A strand-borne tyrosine, with a second tyrosine in the loop just before it, is the most distinctive residue of the site examined here. The target is an AA1-like domain-containing protein from Helotiales, and the binder is an 80-residue helical minibinder.

Target sequence: MRLLQLILALGLAMLSQAKMSTDFETHAVGVFEIKDFLVFNVVSTETRDPTTRLNNRTISFVFADPNANTTIKCEDGWTKSATADNTPFSYIYCGAGPNSNGFSSFRFKTYENPGKFDLQLTHSFSDPTHYPPPYNYVQYFAPASFELECSKSRNSARCTLGGPVRAAINQITN

Starting binder: MIEFFLNLSGMSEENREEFLETFFEMLEAYREIKEQGYENPPQKFLEDPEVEKKLKEFIKKFGPNPHEVFVWFDLFVKLL

Folding the sequences together gives this model.
Amino acid sequence: MRLLQLILALGLAMLSQAKMSTDFETHAVGVFEIKDFLVFNVVSTETRDPTTRLNNRTISFVFADPNANTTIKCEDGWTKSATADNTPFSYIYCGAGPNSNGFSSFRFKTYENPGKFDLQLTHSFSDPTHYPPPYNYVQYFAPASFELECSKSRNSARCTLGGPVRAAINQITN
Amino acid sequence: MIEFFLNLSGMSEENREEFLETFFEMLEAYREIKEQGYENPPQKFLEDPEVEKKLKEFIKKFGPNPHEVFVWFDLFVKLL
Repeated sequence: MRLLQLILALGLAMLSQAKMSTDFETHAVGVFEIKDFLVFNVVSTETRDPTTRLNNRTISFVFADPNANTTIKCEDGWTKSATADNTPFSYIYCGAGPNSNGFSSFRFKTYENPGKFDLQLTHSFSDPTHYPPPYNYVQYFAPASFELECSKSRNSARCTLGGPVRAAINQITN
Repeated sequence: MIEFFLNLSGMSEENREEFLETFFEMLEAYREIKEQGYENPPQKFLEDPEVEKKLKEFIKKFGPNPHEVFVWFDLFVKLL
């Protein structure tokens, strides 16, 4: 009973806290900047079942938010086989970065192959100058679509981006 | 906010139990930080590498964005 009462009280409090600041018209918001993009795929065969292929996949990039003057490296790895696909459609935490007062994360919105996918990028940080407490912890969101240049070898693909990408922020919450 | 309840309602019994157990373990650590009066509790919470790893794994498994987890922490600290 106590846990259910806490969940109900949390729900009511969360609804109250859902109100957002309306002060966004007095504050210009820039874009996210993404560079040094690398997606890598290596195919291996499990020793117990040599007909079973295992894809070991990684992603890495540099994620900058000029609005908070932050830069951090985002990275993750996952596997895909005939029986399991661990592509991260849930958020991946990139970290807070040195001297940062916030944190960044990303997830796949779509994933077609190592060279073609969409990401949802986010950065949360404290900005009491533009968002008065208690609304000072804000989260910026930006989607981005990627088509990378891939080079292939026998059992691998290495996909990179020729230049930086700007991702327009299209949602803010606090 | 609504997402916390939606996550719970859509989970198997085993996943729900793990979600709540892990969430409240992290919440206790966060509450201690809030009680000590640190200026930036999320940053202080993430300074412990084991805590950061646990949060990263929690988010990857259950799907909330990291910002929402800290919003939930702040709400529960007020209620408990």

All structures are predicted, and every statement about binding derives from them rather than from measurement. Each variant edits the best binder so far, called the template, and is compared with it. The first template is the starting binder, which has no reliably modelled position on the target.

The first variant combines E52D and K60P in helix 4, where neither original residue has an assignable contact. Against the template, its predicted binding is weaker. It also lacks a reliable pose, so contacts cannot explain the result, although proline may disturb the helix. Both edits are dropped.

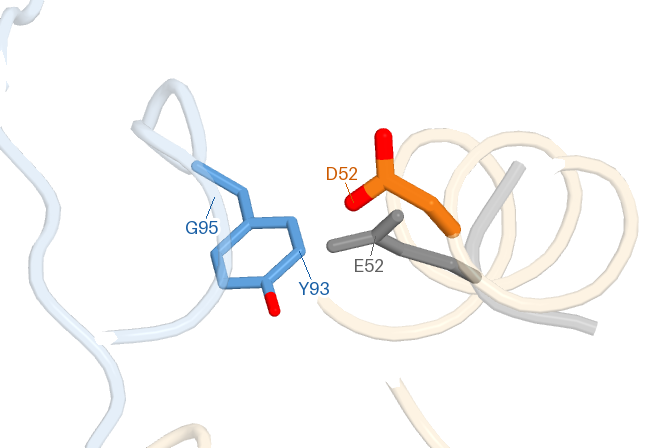
E52D near target Tyr93 and Gly95, with the old side chain in gray, the new one in orange and target residues in blue. In every panel, a dashed line is a polar contact in that particular model; the description keeps to bonds found in a majority of the models.

I2W in helix 1 and L20G in helix 2 replace aliphatic residues whose partners are likewise unknown. The pair reduces predicted affinity and is not retained. Placement remains uncertain; glycine could destabilize helix 2, but its effect cannot be separated from that of the tryptophan.

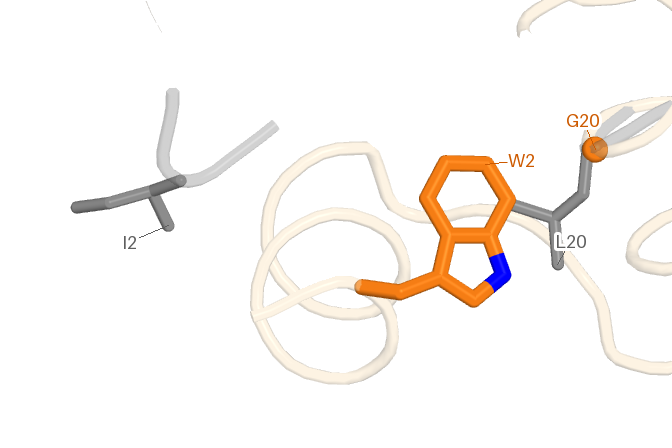
The I2W and L20G variant with the old binder overlaid on the new pose and no target residue close enough to draw.

H67N replaces a histidine in helix 5 that has no defined contacts in this template. With this edit, the modelled association seems to deteriorate. No trustworthy pose emerges to show why, and the histidine stays.

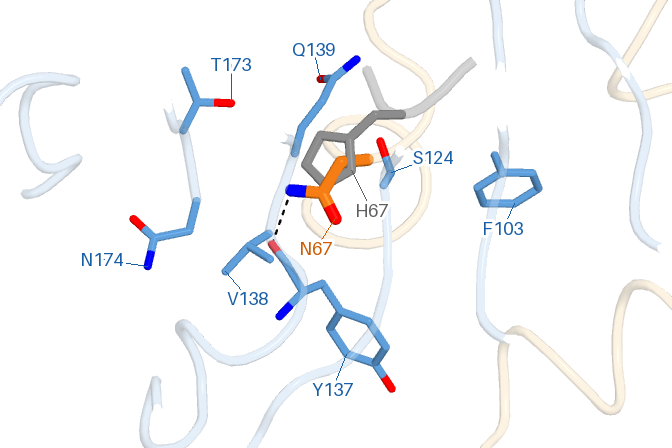
H67N with target Phe103, Ser124, Tyr137, Val138 and Gln139.

E47K reverses a charge in helix 3, where the glutamate has no assignable partner. With it in place, predicted binding is far stronger, and this variant becomes the template. The binder now has a defined pose, yet Lys47 makes no consistent contact with the target. The benefit may be indirect, through overall charge or the binder's own conformation.

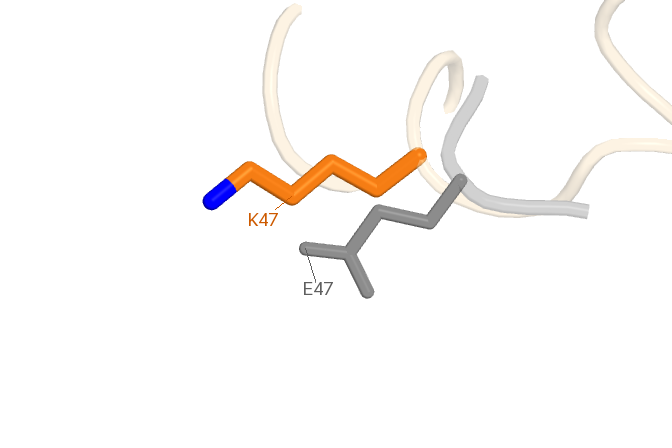
E47K, with no target residue close enough to draw.

The next variant pairs F4Y in helix 1 with K56P in helix 4. Binder Phe4 has no regular partner, while Lys56 lies against target Tyr93. With these edits, the binder is expected to fall far short of the template, and both are discarded. The pose becomes unreliable. Proline plausibly distorts the helix facing Tyr93, though F4Y may contribute.

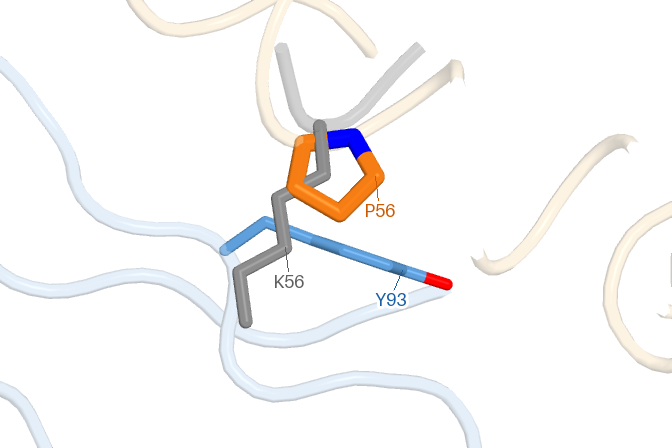
K56P beside target Tyr93.

L79W enlarges a helix 5 residue that touches Leu12 in the target's N-terminal helix. It yields a binder predicted to grip much less firmly, so leucine is kept. No dependable pose remains, suggesting that the indole is too bulky for this helix-to-helix contact.

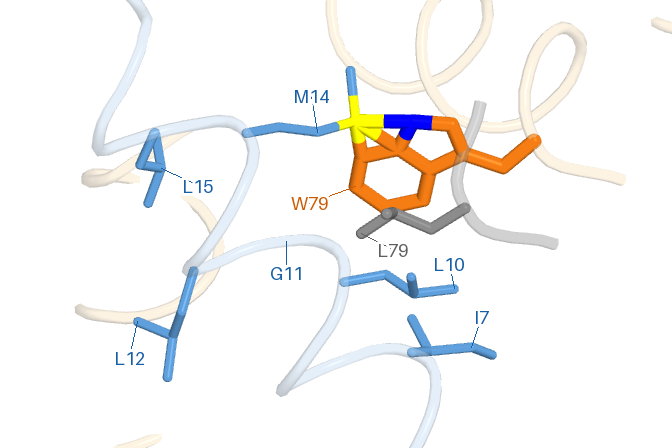
L79W among target Ile7, Leu10, Gly11, Leu12, Met14 and Leu15.

Q43M in helix 3 is combined with D48N in the following loop. Binder Gln43 hydrogen-bonds to the backbone of target Ser100 and touches Asn101, whereas Asp48 has no steady partner. Relative to the template, predicted binding is stronger, and both edits are carried forward. Met43 gives up the hydrogen bond but lies along target Ala96, Asn101 and Gly102; Asn48 stays out of contact. A flexible nonpolar chain may suit this loop of small residues, but removing the aspartate's charge could also help.

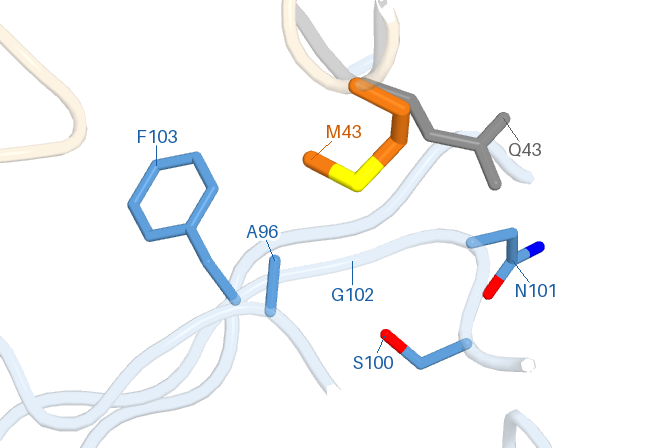
Q43M with target Ala96, Ser100, Asn101, Gly102 and Phe103.

F70R replaces a helix 5 ring that rests on target Phe103. The substitution sharply reduces computed affinity and is rejected. The binder can no longer be placed with confidence, probably because a charged side chain substitutes poorly in a nonpolar aromatic contact.

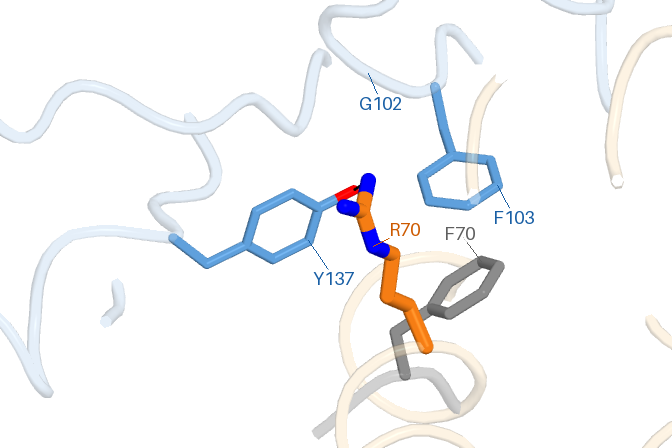
F70R near target Gly102, Phe103 and Tyr137.

M1I and P66V alter distant parts of the binder. Met1 touches target Ala13 and Ser16, and Pro66, early in helix 5, sits against target Tyr91, Phe103 and Ser105. With both edits, the modelled association seems to deteriorate greatly, and the template stands. Ile1 touches target Ala13 and Gln17, while Val66 keeps Phe103 but exchanges Tyr91 and Ser105 for Tyr93. Binder Leu20 gains a contact on the target's N-terminal helix, but Phe24, Phe76 and Leu80 lose contacts there. Proline's compact ring may fit better, although neither edit is tested alone.

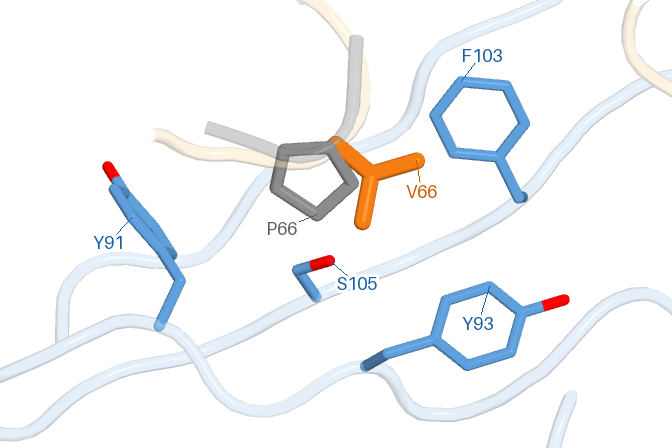
P66V with target Tyr91, Tyr93, Phe103 and Ser105.

H67N is then combined with P41Y in helix 3. Binder Pro41 has no persistent contact, but His67 now hydrogen-bonds to target Ser124 and also touches Tyr137, Val138 and Gln139. With the pair in place, predicted binding is far weaker, and neither edit is kept. The pose is again uncertain. The earlier setback with H67N alone suggests that asparagine cannot replace the ring, though P41Y may add to the loss.

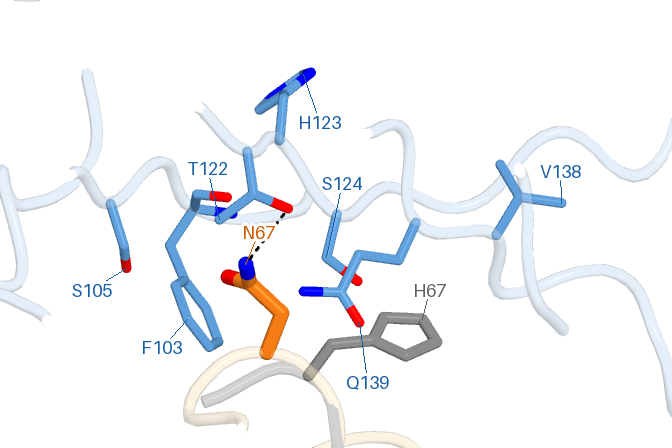
H67N with target Phe103, Ser105, Ser124, Val138 and Gln139.

L55F changes a helix 4 leucine that makes no regular target contact. With it included, the binder is expected to outbind the template, and this variant takes over that role. Phe55 reaches target Tyr93, as does binder Ile59. At the target's N-terminal helix, binder Leu20 and Phe24 gain Leu6, while contacts with Gln5, Leu12 and Ser16 lapse. The larger aromatic side chain probably helps by covering more of the Tyr93 ring.

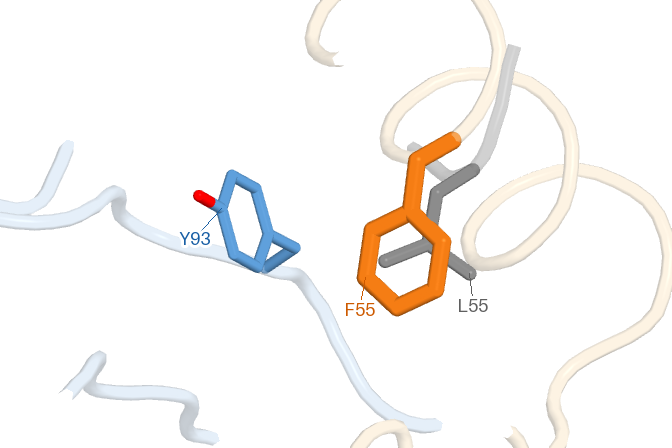
L55F beside target Tyr93.

H67L puts an aliphatic side chain in place of the histidine that bonds to target Ser124 and touches Tyr137, Val138 and Gln139. The resulting binder is predicted to grip far less firmly and is set aside. Leu67 touches target Phe103, Ser124 and Gln139, but loses the hydrogen bond along with Tyr137 and Val138. Elsewhere, binder Ile59 leaves Tyr93 and Ile2 reaches target Met14. Nonpolar bulk alone appears insufficient at this partly polar patch.

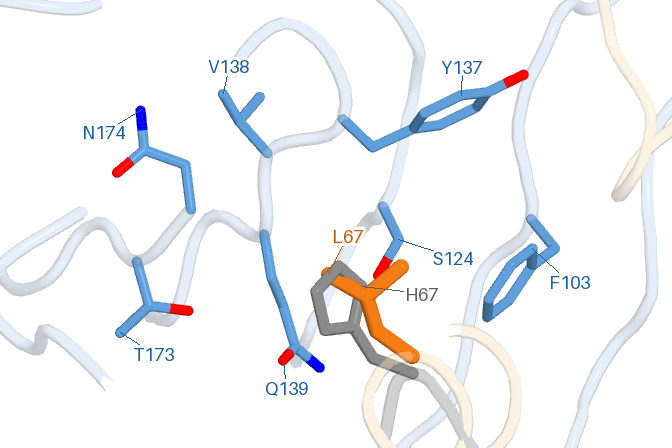
H67L with target Phe103, Ser124, Tyr137, Val138 and Gln139.

F70Y adds a hydroxyl to the binder ring that now contacts both target Phe103 and Tyr137. Against the template, predicted binding is weaker, so phenylalanine remains. Tyr70 keeps Phe103 but loses Tyr137. Together with F70R, this suggests that the position prefers a nonpolar ring, with a hydroxyl tolerated better than a charged chain.

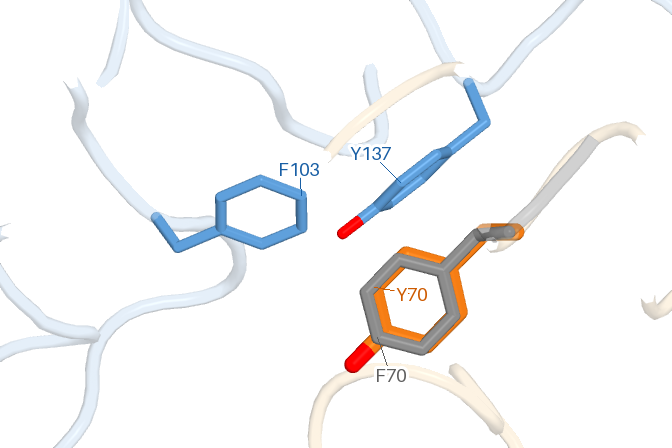
F70Y with target Phe103 and Tyr137.

I59Y enlarges a helix 4 residue that touches both target Tyr91 and Tyr93. The substitution greatly reduces predicted affinity and is not adopted. Tyr59 retains only Tyr91, and the binder shifts. Its Met1 and Met43 gain contacts, but His67 separates from target Ser124 and Leu20 from target Leu6. The ring is probably too large here, displacing contacts well beyond its own.

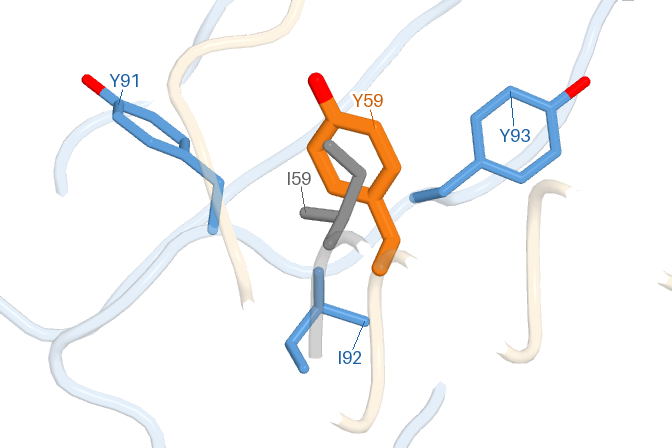
I59Y with target Tyr91, Ile92 and Tyr93.

H67V places a short, branched residue where the histidine meets target Ser124 and Tyr137 through Gln139. With it, the modelled association seems to deteriorate sharply, and His67 is retained. Val67 touches only target Phe103 and Gln139, and the pose moves. The backbone of binder Glu39 gains a hydrogen bond to target Tyr137, but binder Pro42 loses that tyrosine, and Leu20 and Phe24 lose target Leu6. The asparagine, leucine and valine results together suggest that histidine's combination of a flat ring and hydrogen bonding is what fits.

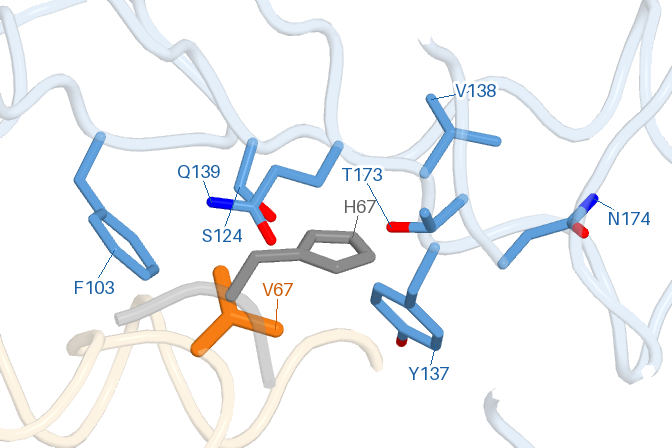
H67V with target Phe103, Ser124, Tyr137, Val138 and Gln139.

F5W in helix 1 and F24E in helix 2 replace rings that touch target Leu10 and Leu6, respectively. With both in place, predicted binding is weaker, and the template is unchanged. In a shifted pose, Trp5 meets target Ile7, Gly11 and Leu15, and Glu24 meets Leu3. Other contacts rearrange, with binder Met43 gaining target Phe103 and Pro42 losing Tyr137. A carboxylate probably suits this leucine-rich helix poorly, but the larger tryptophan could equally be responsible.

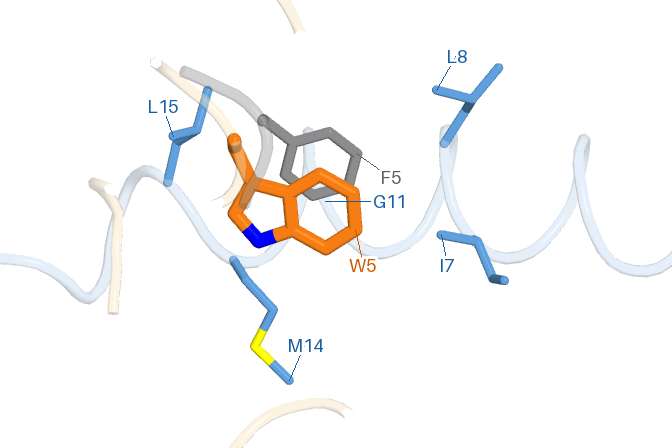
F5W with target Ile7, Leu8, Gly11, Met14 and Leu15, the old binder overlaid on the new pose.

V51L in helix 4 and V77L in helix 5 lengthen valines that have no steady target partner. With them included, the binder is expected to track the template closely, and they are not carried forward. Neither leucine makes a consistent contact. Binder Ile59 gains target Ile92, and His67 and Val71 make new interactions with target Tyr137, while Phe5, Leu20 and Phe24 lose contacts on the target's helix. These changes may offset one another.

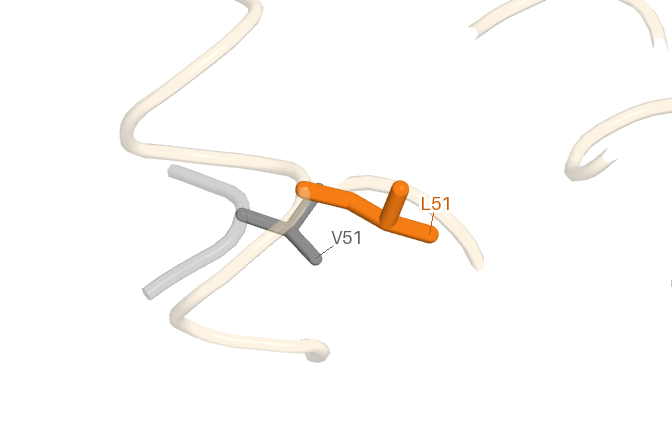
V51L, with no target residue close enough to draw.

The best design overall carries Q43M, E47K, D48N and L55F. It has a confidently modelled interface and is predicted to bind far more strongly than the starting binder.

Final binder: MIEFFLNLSGMSEENREEFLETFFEMLEAYREIKEQGYENPPMKFLKNPEVEKKFKEFIKKFGPNPHEVFVWFDLFVKLL

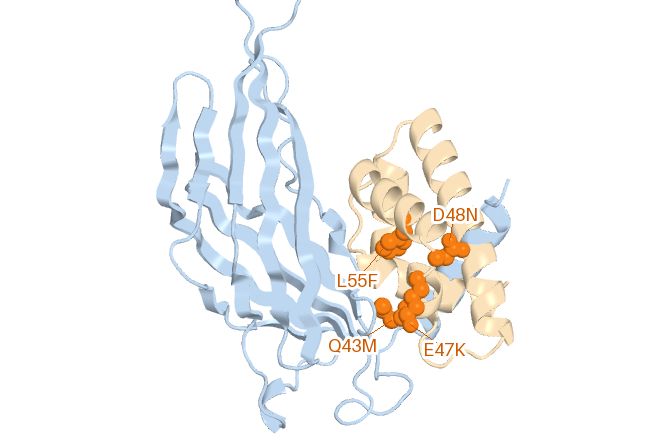
The final complex, with the target in pale blue, the binder in pale orange and side chains that differ from the start as orange spheres.

The predictions favor a binder that covers the target's aromatic residues with closely fitted, mostly nonpolar side chains. Target Tyr93 is surrounded by binder Leu46, Glu52, Phe55, Lys56 and Ile59, with Glu52 supplying a hydrogen bond. An aromatic ring is preferred to leucine at position 55, whereas isoleucine is preferred to tyrosine at 59. Binder Pro66 fits against target Tyr91 and Phe103, and position 70 favors an unsubstituted phenyl ring against Phe103 and Tyr137. Position 67 favors histidine, bonded to target Ser124, over every replacement tried.

Around this core, binder Lys60 forms a salt bridge with target Asp76, Asn65 hydrogen-bonds to target Gln139, and Met43 lies on the loop around target Asn101. Lysine is strongly favored over glutamate at binder position 47, despite making no steady contact. The target's N-terminal helix takes nonpolar partners, including binder Phe5, Leu20, Phe24, Phe76 and Leu79, though these contacts vary between models. The predictions argue against large rings at 59 and 79 and polar or charged groups at 70. Less certainly, because the edits came in pairs, they also argue against proline within helix 4 and a charge at 24.